Designing an antibody Fv against a bacterial hydrolase

The target is a bacterial hydrolase: MKPNRVIYVDVDDTLIRTAGRKQIPMPASADYVRRMHSEGNQLYCWSRGGSEYARGVCESLGIADCFVAFLPKPDVLLDDRGSDVLDYCEVILPGNASNH

The starting design, with each chain numbered sequentially: VH: EVQLQESGPSLVKPSQTLSLTCSVTGDTDFIFFWSWIRKFPGNKLEYMGYILYGGSTNYHPSLKSRISITRDTSKNQHYLQLSSVTTEDTATYYCANIFQGYWGEGTLVTVSA VL: DIVLTQSPATLSVTPGDSVSLSCRASQSVRNLLHWYQQKSHESPRLLIKYTDELISGIPSRFSGSGSGTDFTLSINSVETEDFGMYFCQQSNNFRITFGGGTKLEIK

All structures and binding changes here are computed predictions, not laboratory measurements.

The first step changes heavy-chain tyrosine 53 to phenylalanine in CDR-H2 and light-chain serine 56 to alanine in CDR-L2. The starting design has no reliable placement on the target, so neither residue has known partners. Predicted binding is essentially unaffected. Removing these hydroxyls leaves the placement uncertain, and the start remains the working design.

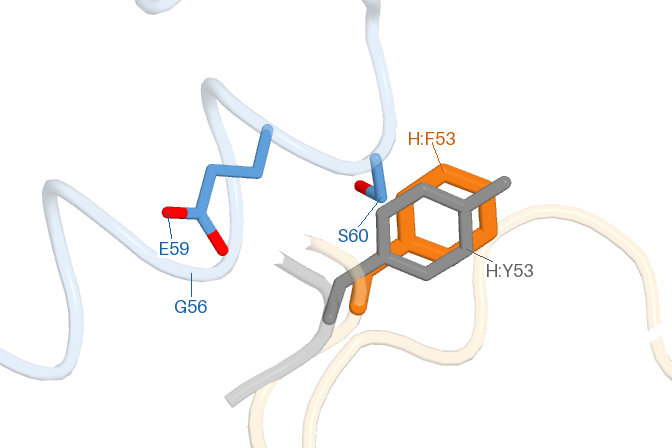
Heavy-chain tyrosine 53 (gray, old) to phenylalanine (orange, new), with target Gly56, Glu59 and Ser60 (blue). In every panel, a dashed line is a polar contact in that particular model; only those that persist from model to model count as bonds in the text.

Next come heavy-chain tyrosine 53 to leucine and glycine 54 to serine, with light-chain asparagine 31 to histidine in CDR-L1, again without known partners. Together they strengthen the predicted interaction and are kept. The Fv now settles into a defined position. Heavy-chain Leu53 rests on target Ser60 and heavy-chain Ser54 grazes target Glu59, both on a helix. Light-chain His31 lies against the target's loop residue Arg48, hydrogen bonding to its backbone and side chain. Gripping separate patches may be what fixes the orientation.

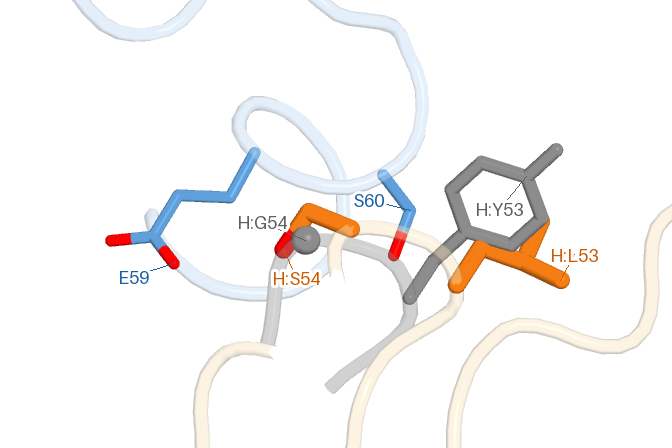
Heavy-chain tyrosine 53 to leucine and glycine 54 to serine by target Glu59 and Ser60, with the old binder overlaid on the new pose.

The following step returns light-chain histidine 31 to asparagine, replacing that partner of target Arg48. The model says this impairs binding, and the placement becomes uncertain again. Asparagine can also hydrogen bond, so the ring's shape and packing probably matter. Histidine stays.

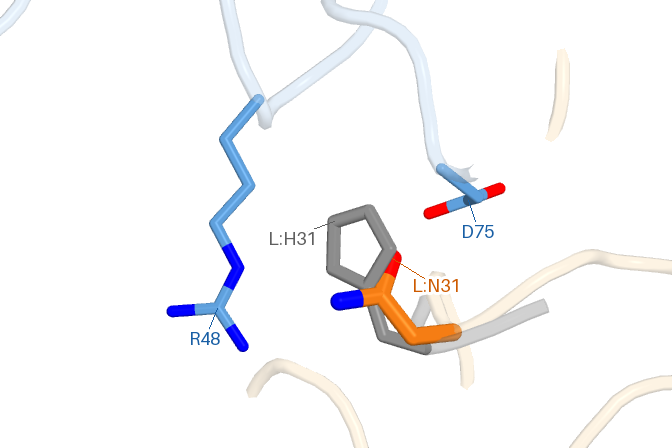
Light-chain histidine 31 to asparagine, with target Arg48 and Asp75.

Now heavy-chain phenylalanine 30, which sits in CDR-H1 against target Pro25, goes to tryptophan, and heavy-chain asparagine 58, at the fringe of target Glu52 in CDR-H2, goes to arginine. The variant is predicted to bind tighter and becomes the working design. The larger ring reaches target Leu61 as well as Pro25. The arginine forms a salt bridge with Glu52, despite the target's like-charged Arg55 nearby. Either gain could outweigh the side-chain hydrogen bond that light-chain His31 loses to target Arg48.

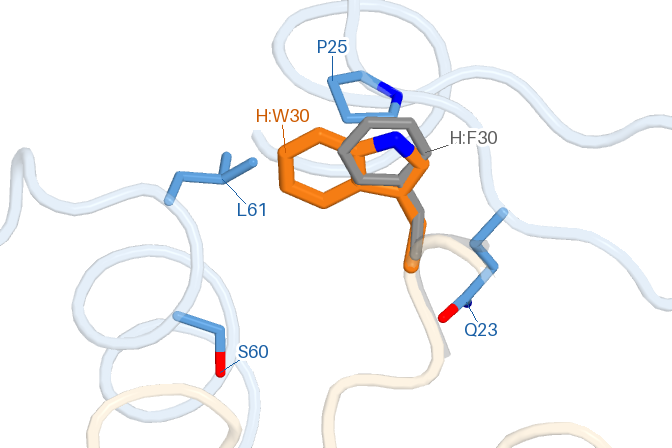
Heavy-chain phenylalanine 30 to tryptophan, with target Gln23, Pro25, Ser60 and Leu61.

Heavy-chain tryptophan 30 to phenylalanine is then paired with phenylalanine 99 to serine in CDR-H3. The old rings cover target Pro25 and Leu61, and target Tyr53, respectively. Carrying both, the binder is impaired in predicted binding, so neither is kept. Heavy-chain Phe30 no longer reaches target Leu61, and the serine finds no stable partner. Lost hydrophobic burial at either site is a plausible cause.

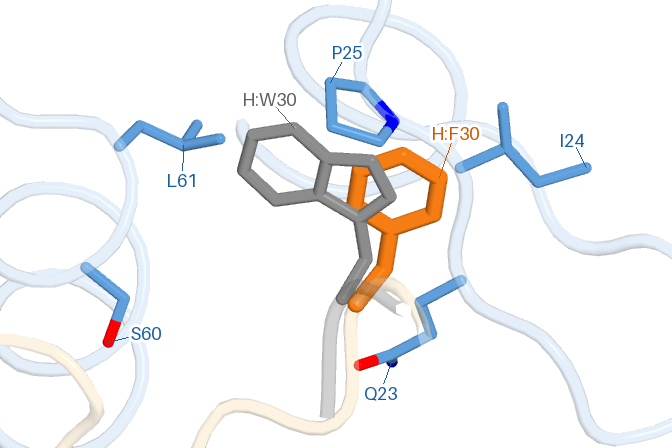
Heavy-chain tryptophan 30 to phenylalanine, with target Gln23, Ile24, Pro25, Ser60 and Leu61.

Light-chain glutamate 53 to arginine reverses a CDR-L2 charge that pairs with target Arg48. Set against the working design, this variant is a weaker predicted binder and is dropped. The salt bridge disappears, and CDR-H3 loses hydrogen bonds to target Arg21. Heavy-chain Val2 picks up Arg21 instead, but that apparently cannot make up for losing the acid opposite Arg48.

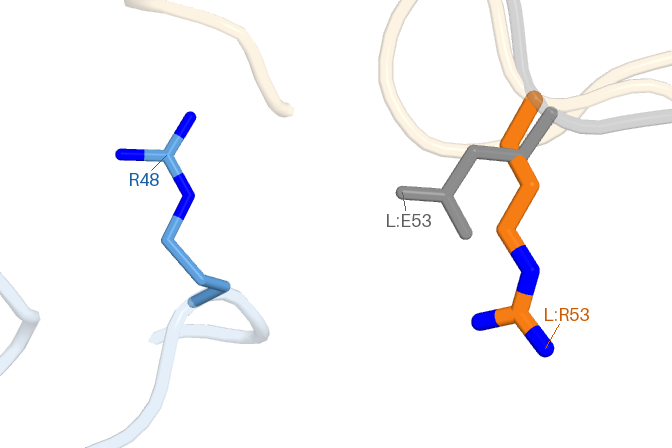
Light-chain glutamate 53 to arginine, with target Arg48.

Here light-chain phenylalanine 94 to asparagine is examined, at a CDR-L3 position lying against target Glu52. Computed binding is about the same, and the substitution is not adopted. Asparagine maintains the contact, which suggests no ring is needed.

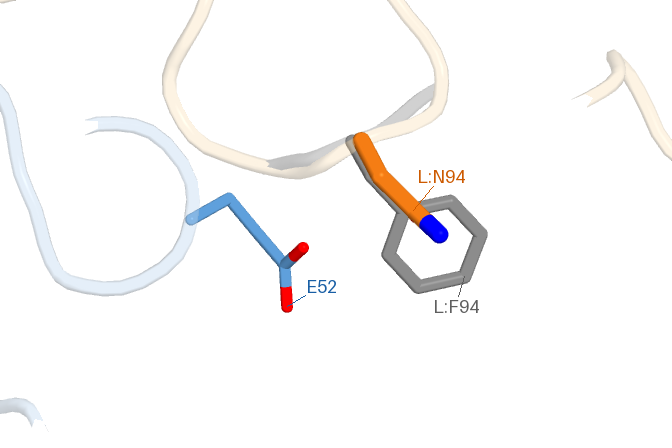
Light-chain phenylalanine 94 to asparagine, with target Glu52.

Heavy-chain phenylalanine 99 to tyrosine adds a hydroxyl to the ring that meets target Tyr53. It strengthens the predicted interaction and is carried forward. The ring keeps its partner, and heavy-chain Arg58 now also packs against target Glu52. The hydroxyl shows no hydrogen bond to the target, so its benefit may be indirect.

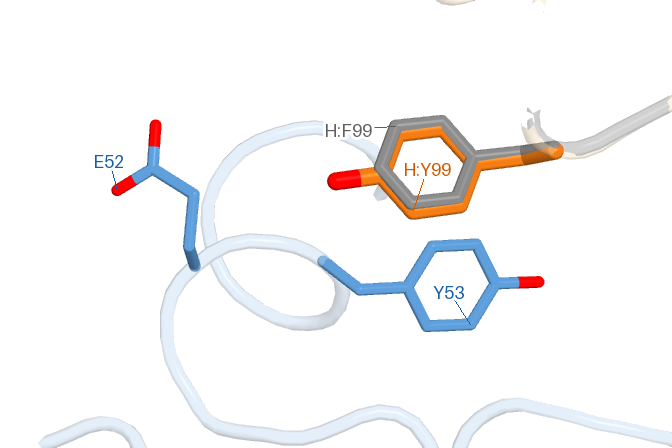
Heavy-chain phenylalanine 99 to tyrosine, with target Glu52 and Tyr53.

The next step combines heavy-chain tryptophan 30 to serine with glycine 101 to glutamate and tyrosine 102 to aspartate in CDR-H3. The tryptophan covers target Pro25 and Leu61, the glycine's backbone hydrogen bonds to target Arg21, and the tyrosine lies along Arg21 and bonds to its backbone. The model expects binding to suffer severely, and all are rejected. The serine meets only target Lys22, the glutamate merely brushes Arg21, and CDR-H2 loses contacts too. The aspartate does form a salt bridge with Arg21, but an exposed ion pair is probably poor compensation for aromatic packing and backbone hydrogen bonds.

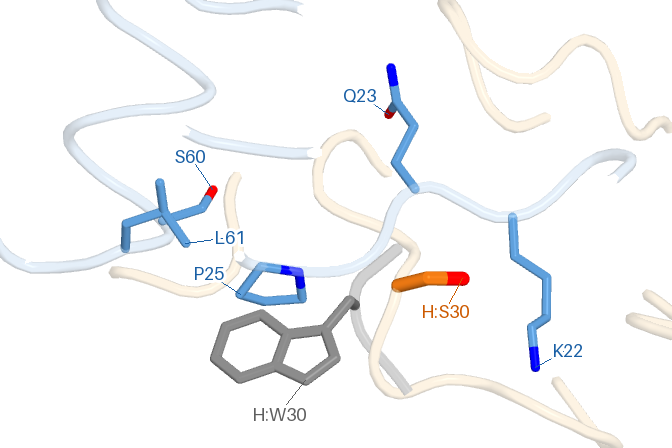
Heavy-chain tryptophan 30 to serine, with target Lys22, Gln23, Pro25, Ser60 and Leu61.

In CDR-H2, heavy-chain tyrosine 50 to phenylalanine accompanies serine 54 to arginine. The tyrosine packs and hydrogen bonds with target Glu52, while the serine skims target Glu59 and Ser60. The variant is predicted to bind more weakly and is set aside. The phenylalanine disengages, the arginine lies over target Ser60 and Gly62, and heavy-chain Leu53 loses its backbone hydrogen bond to Ser60. The long arginine may unseat the loop, though its effect is not isolated.

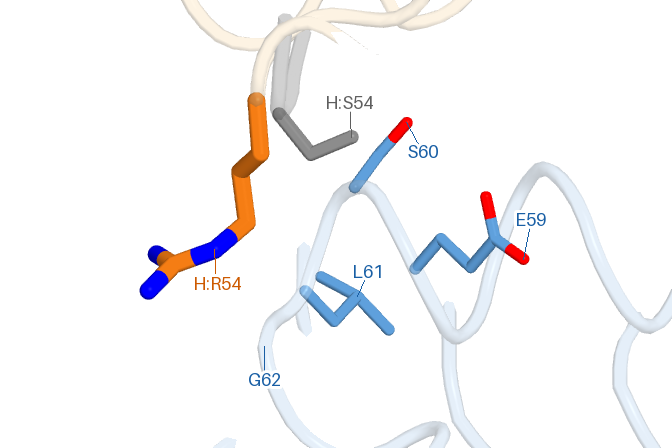
Heavy-chain serine 54 to arginine, with target Glu59, Ser60, Leu61 and Gly62.

Heavy-chain phenylalanine 32 to proline replaces a CDR-H1 ring that touches target Ile16, Gln23, Ser60 and Leu61. With proline the binder is improved in predicted binding, and this becomes the working design. The position keeps only its backbone hydrogen bond to target Ser60, but heavy-chain Trp30 takes over Ile16, Gln23 and Ser60. The two rings were probably competing for one surface, and proline may also stiffen the loop.

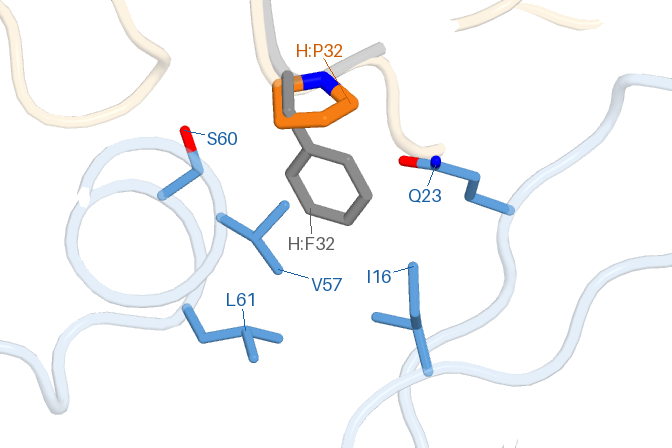
Heavy-chain phenylalanine 32 to proline, with target Ile16, Gln23, Val57, Ser60 and Leu61.

Light-chain asparagine 92 to aspartate alters a CDR-L3 residue with no lasting target contact. The variant is an equivalent binder in the model and is not retained. The aspartate has no partner either.

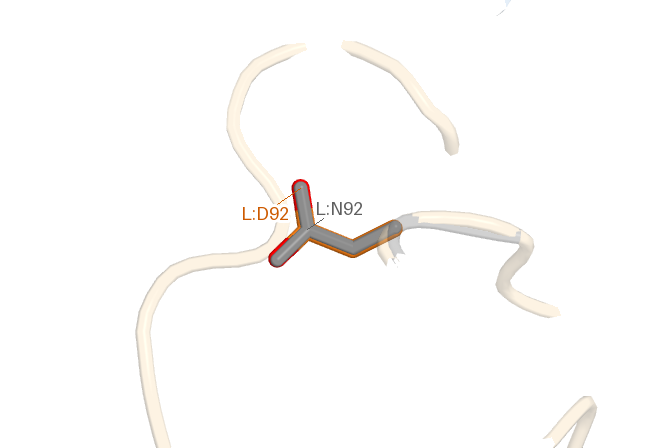
Light-chain asparagine 92 to aspartate, with no target residue near enough to draw.

Here heavy-chain leucine 52 to valine and serine 56 to lysine in CDR-H2 are examined with light-chain arginine 95 to proline in CDR-L3. The leucine sits on target Gly56 and Glu59, the serine hydrogen bonds to Glu59, and the arginine is unengaged. Predicted binding is enhanced, and all three are kept. Valine preserves the packing, lysine lies along Glu59 and forms a salt bridge, and proline stays off the target. Heavy-chain Trp30 gains a hydrogen bond to the target's Ser60 backbone, and heavy-chain Phe33 reaches target Val57. The new charge pair is an attractive explanation, but it is not tested alone.

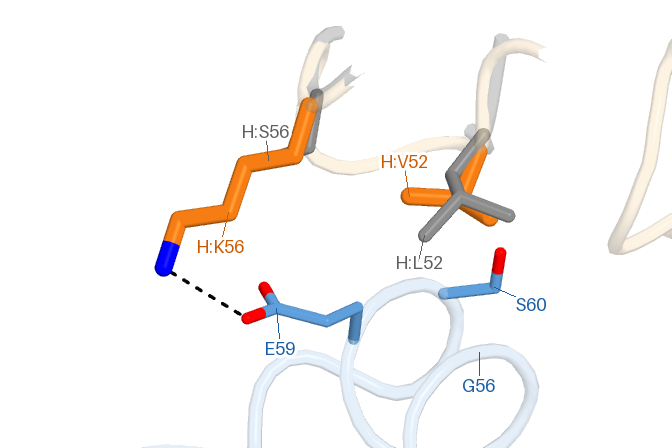
Heavy-chain leucine 52 to valine and serine 56 to lysine, with target Gly56, Glu59 and Ser60.

Heavy-chain threonine 28 to proline and tryptophan 30 to phenylalanine in CDR-H1 then join light-chain asparagine 92 to aspartate. Only the tryptophan engages the target, spanning Ile16, Gln23, Pro25, Ser60 and Leu61. The set leaves the predicted interaction about where it was and is not adopted. Phenylalanine covers the same residues without the hydrogen bond, so with heavy-chain Pro32 in place, aromatic coverage seems to be the main requirement.

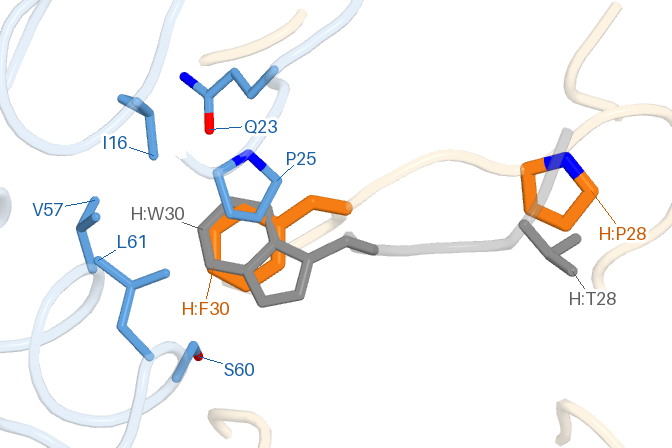
Heavy-chain tryptophan 30 to phenylalanine and threonine 28 to proline, with target Ile16, Gln23, Pro25, Val57, Ser60 and Leu61.

Another step takes heavy-chain leucine 53 to tyrosine, and light-chain histidine 31 and leucine 32 in CDR-L1 each to asparagine. These residues rest on target Ser60, Arg48 and Gly49, respectively. The model expects much poorer binding, and the working design stands. Both asparagines only graze the target loop. The tyrosine holds Ser60, but heavy-chain Lys56 loses its salt bridge to target Glu59. Loosening both patches at once probably explains the large drop.

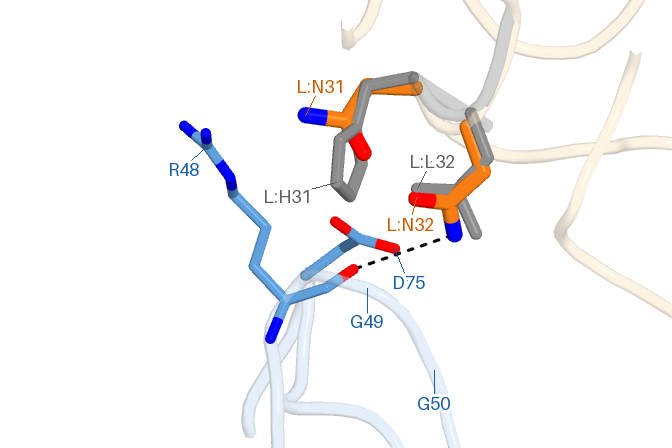
Light-chain leucine 32 and histidine 31 to asparagine, with target Arg48, Gly49, Gly50 and Asp75.

Heavy-chain tyrosine 50 to asparagine removes the ring and hydroxyl that engage target Glu52. The variant and the working design are predicted to bind about equally, so tyrosine stays. Asparagine makes no lasting contact, which makes the tyrosine look dispensable here and points suspicion for the earlier CDR-H2 loss toward heavy-chain Arg54.

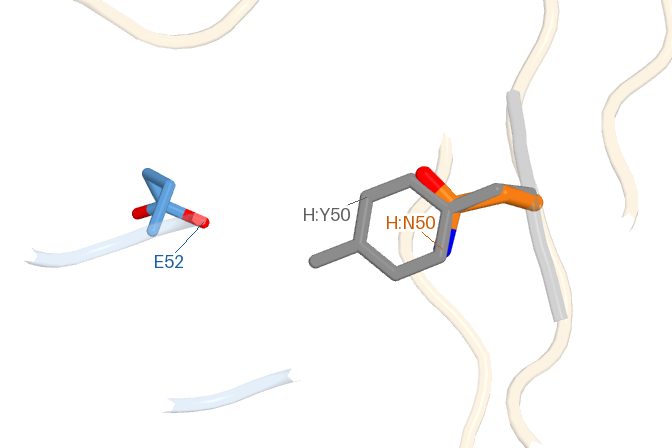
Heavy-chain tyrosine 50 to asparagine, with target Glu52.

Heavy-chain tryptophan 30 to phenylalanine, leucine 53 to tyrosine and tyrosine 99 to phenylalanine are then combined. The old residues meet the target's Ile16 and Pro25 surface, Ser60 and Tyr53, respectively. Carrying these, the binder is greatly impaired in predicted binding, and they are discarded. Each position keeps its packing, but hydrogen bonds go, from heavy-chain position 30 to target Ser60 and from heavy-chain Ser54 to target Glu59. These changes hardly explain so large a fall. Heavy-chain Tyr53 again coincides with disruption around target Glu59, though it is never tested alone against leucine.

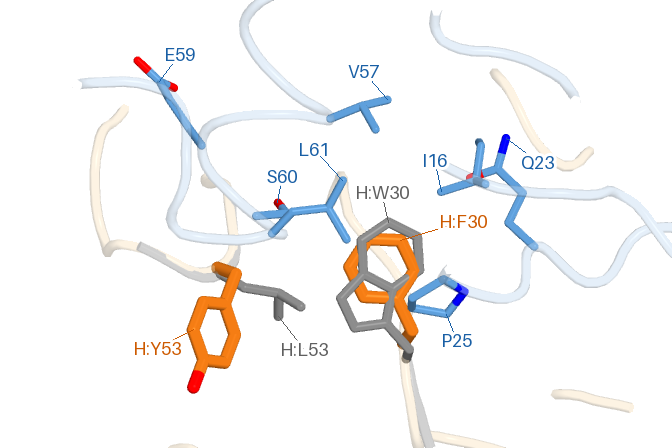
Heavy-chain tryptophan 30 to phenylalanine and leucine 53 to tyrosine, with target Ile16, Gln23, Pro25, Val57, Glu59, Ser60 and Leu61.

The best design overall has a confidently modelled interface and is predicted to bind far better than the start: VH: EVQLQESGPSLVKPSQTLSLTCSVTGDTDWIPFWSWIRKFPGNKLEYMGYIVLSGKTRYHPSLKSRISITRDTSKNQHYLQLSSVTTEDTATYYCANIYQGYWGEGTLVTVSA VL: DIVLTQSPATLSVTPGDSVSLSCRASQSVRHLLHWYQQKSHESPRLLIKYTDELISGIPSRFSGSGSGTDFTLSINSVETEDFGMYFCQQSNNFPITFGGGTKLEIK

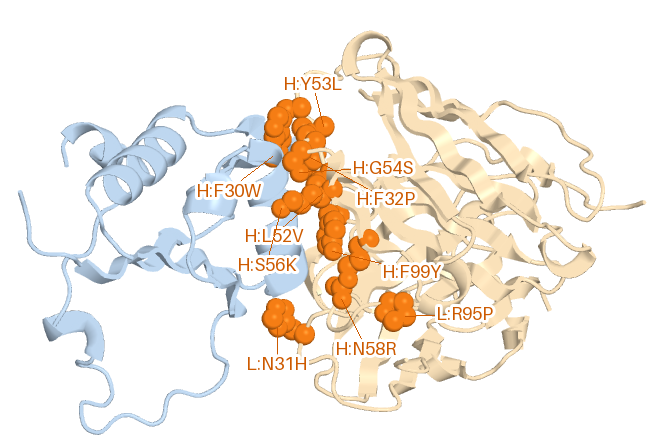
The final complex, with the target pale blue, the binder pale orange and side chains that differ from the start as orange spheres.

For this target, the predictions favor a large aromatic at heavy-chain position 30, covering target Ile16, Pro25 and Leu61, with proline at heavy-chain position 32 making room. They favor tyrosine at heavy-chain position 99 against target Tyr53. Along the target helix, the preferred designs carry heavy-chain Leu53 and a small Ser54, with basic heavy-chain Lys56 and Arg58 facing target Glu59 and Glu52. Target Arg48 is best met by a histidine at light-chain position 31 and an acid at light-chain position 53, and target Arg21 by the existing CDR-H3 backbone and tyrosine.

Heavy-chain position 50 and light-chain positions 92 and 94 appear more forgiving. The predictions argue against a positive charge opposite target Arg48 or asparagine at light-chain position 31. Less certainly, since these were tried in combination, they disfavor bulky residues at heavy-chain positions 53 and 54, and trading the aromatics at heavy-chain positions 30, 99 and 102 for small polar side chains.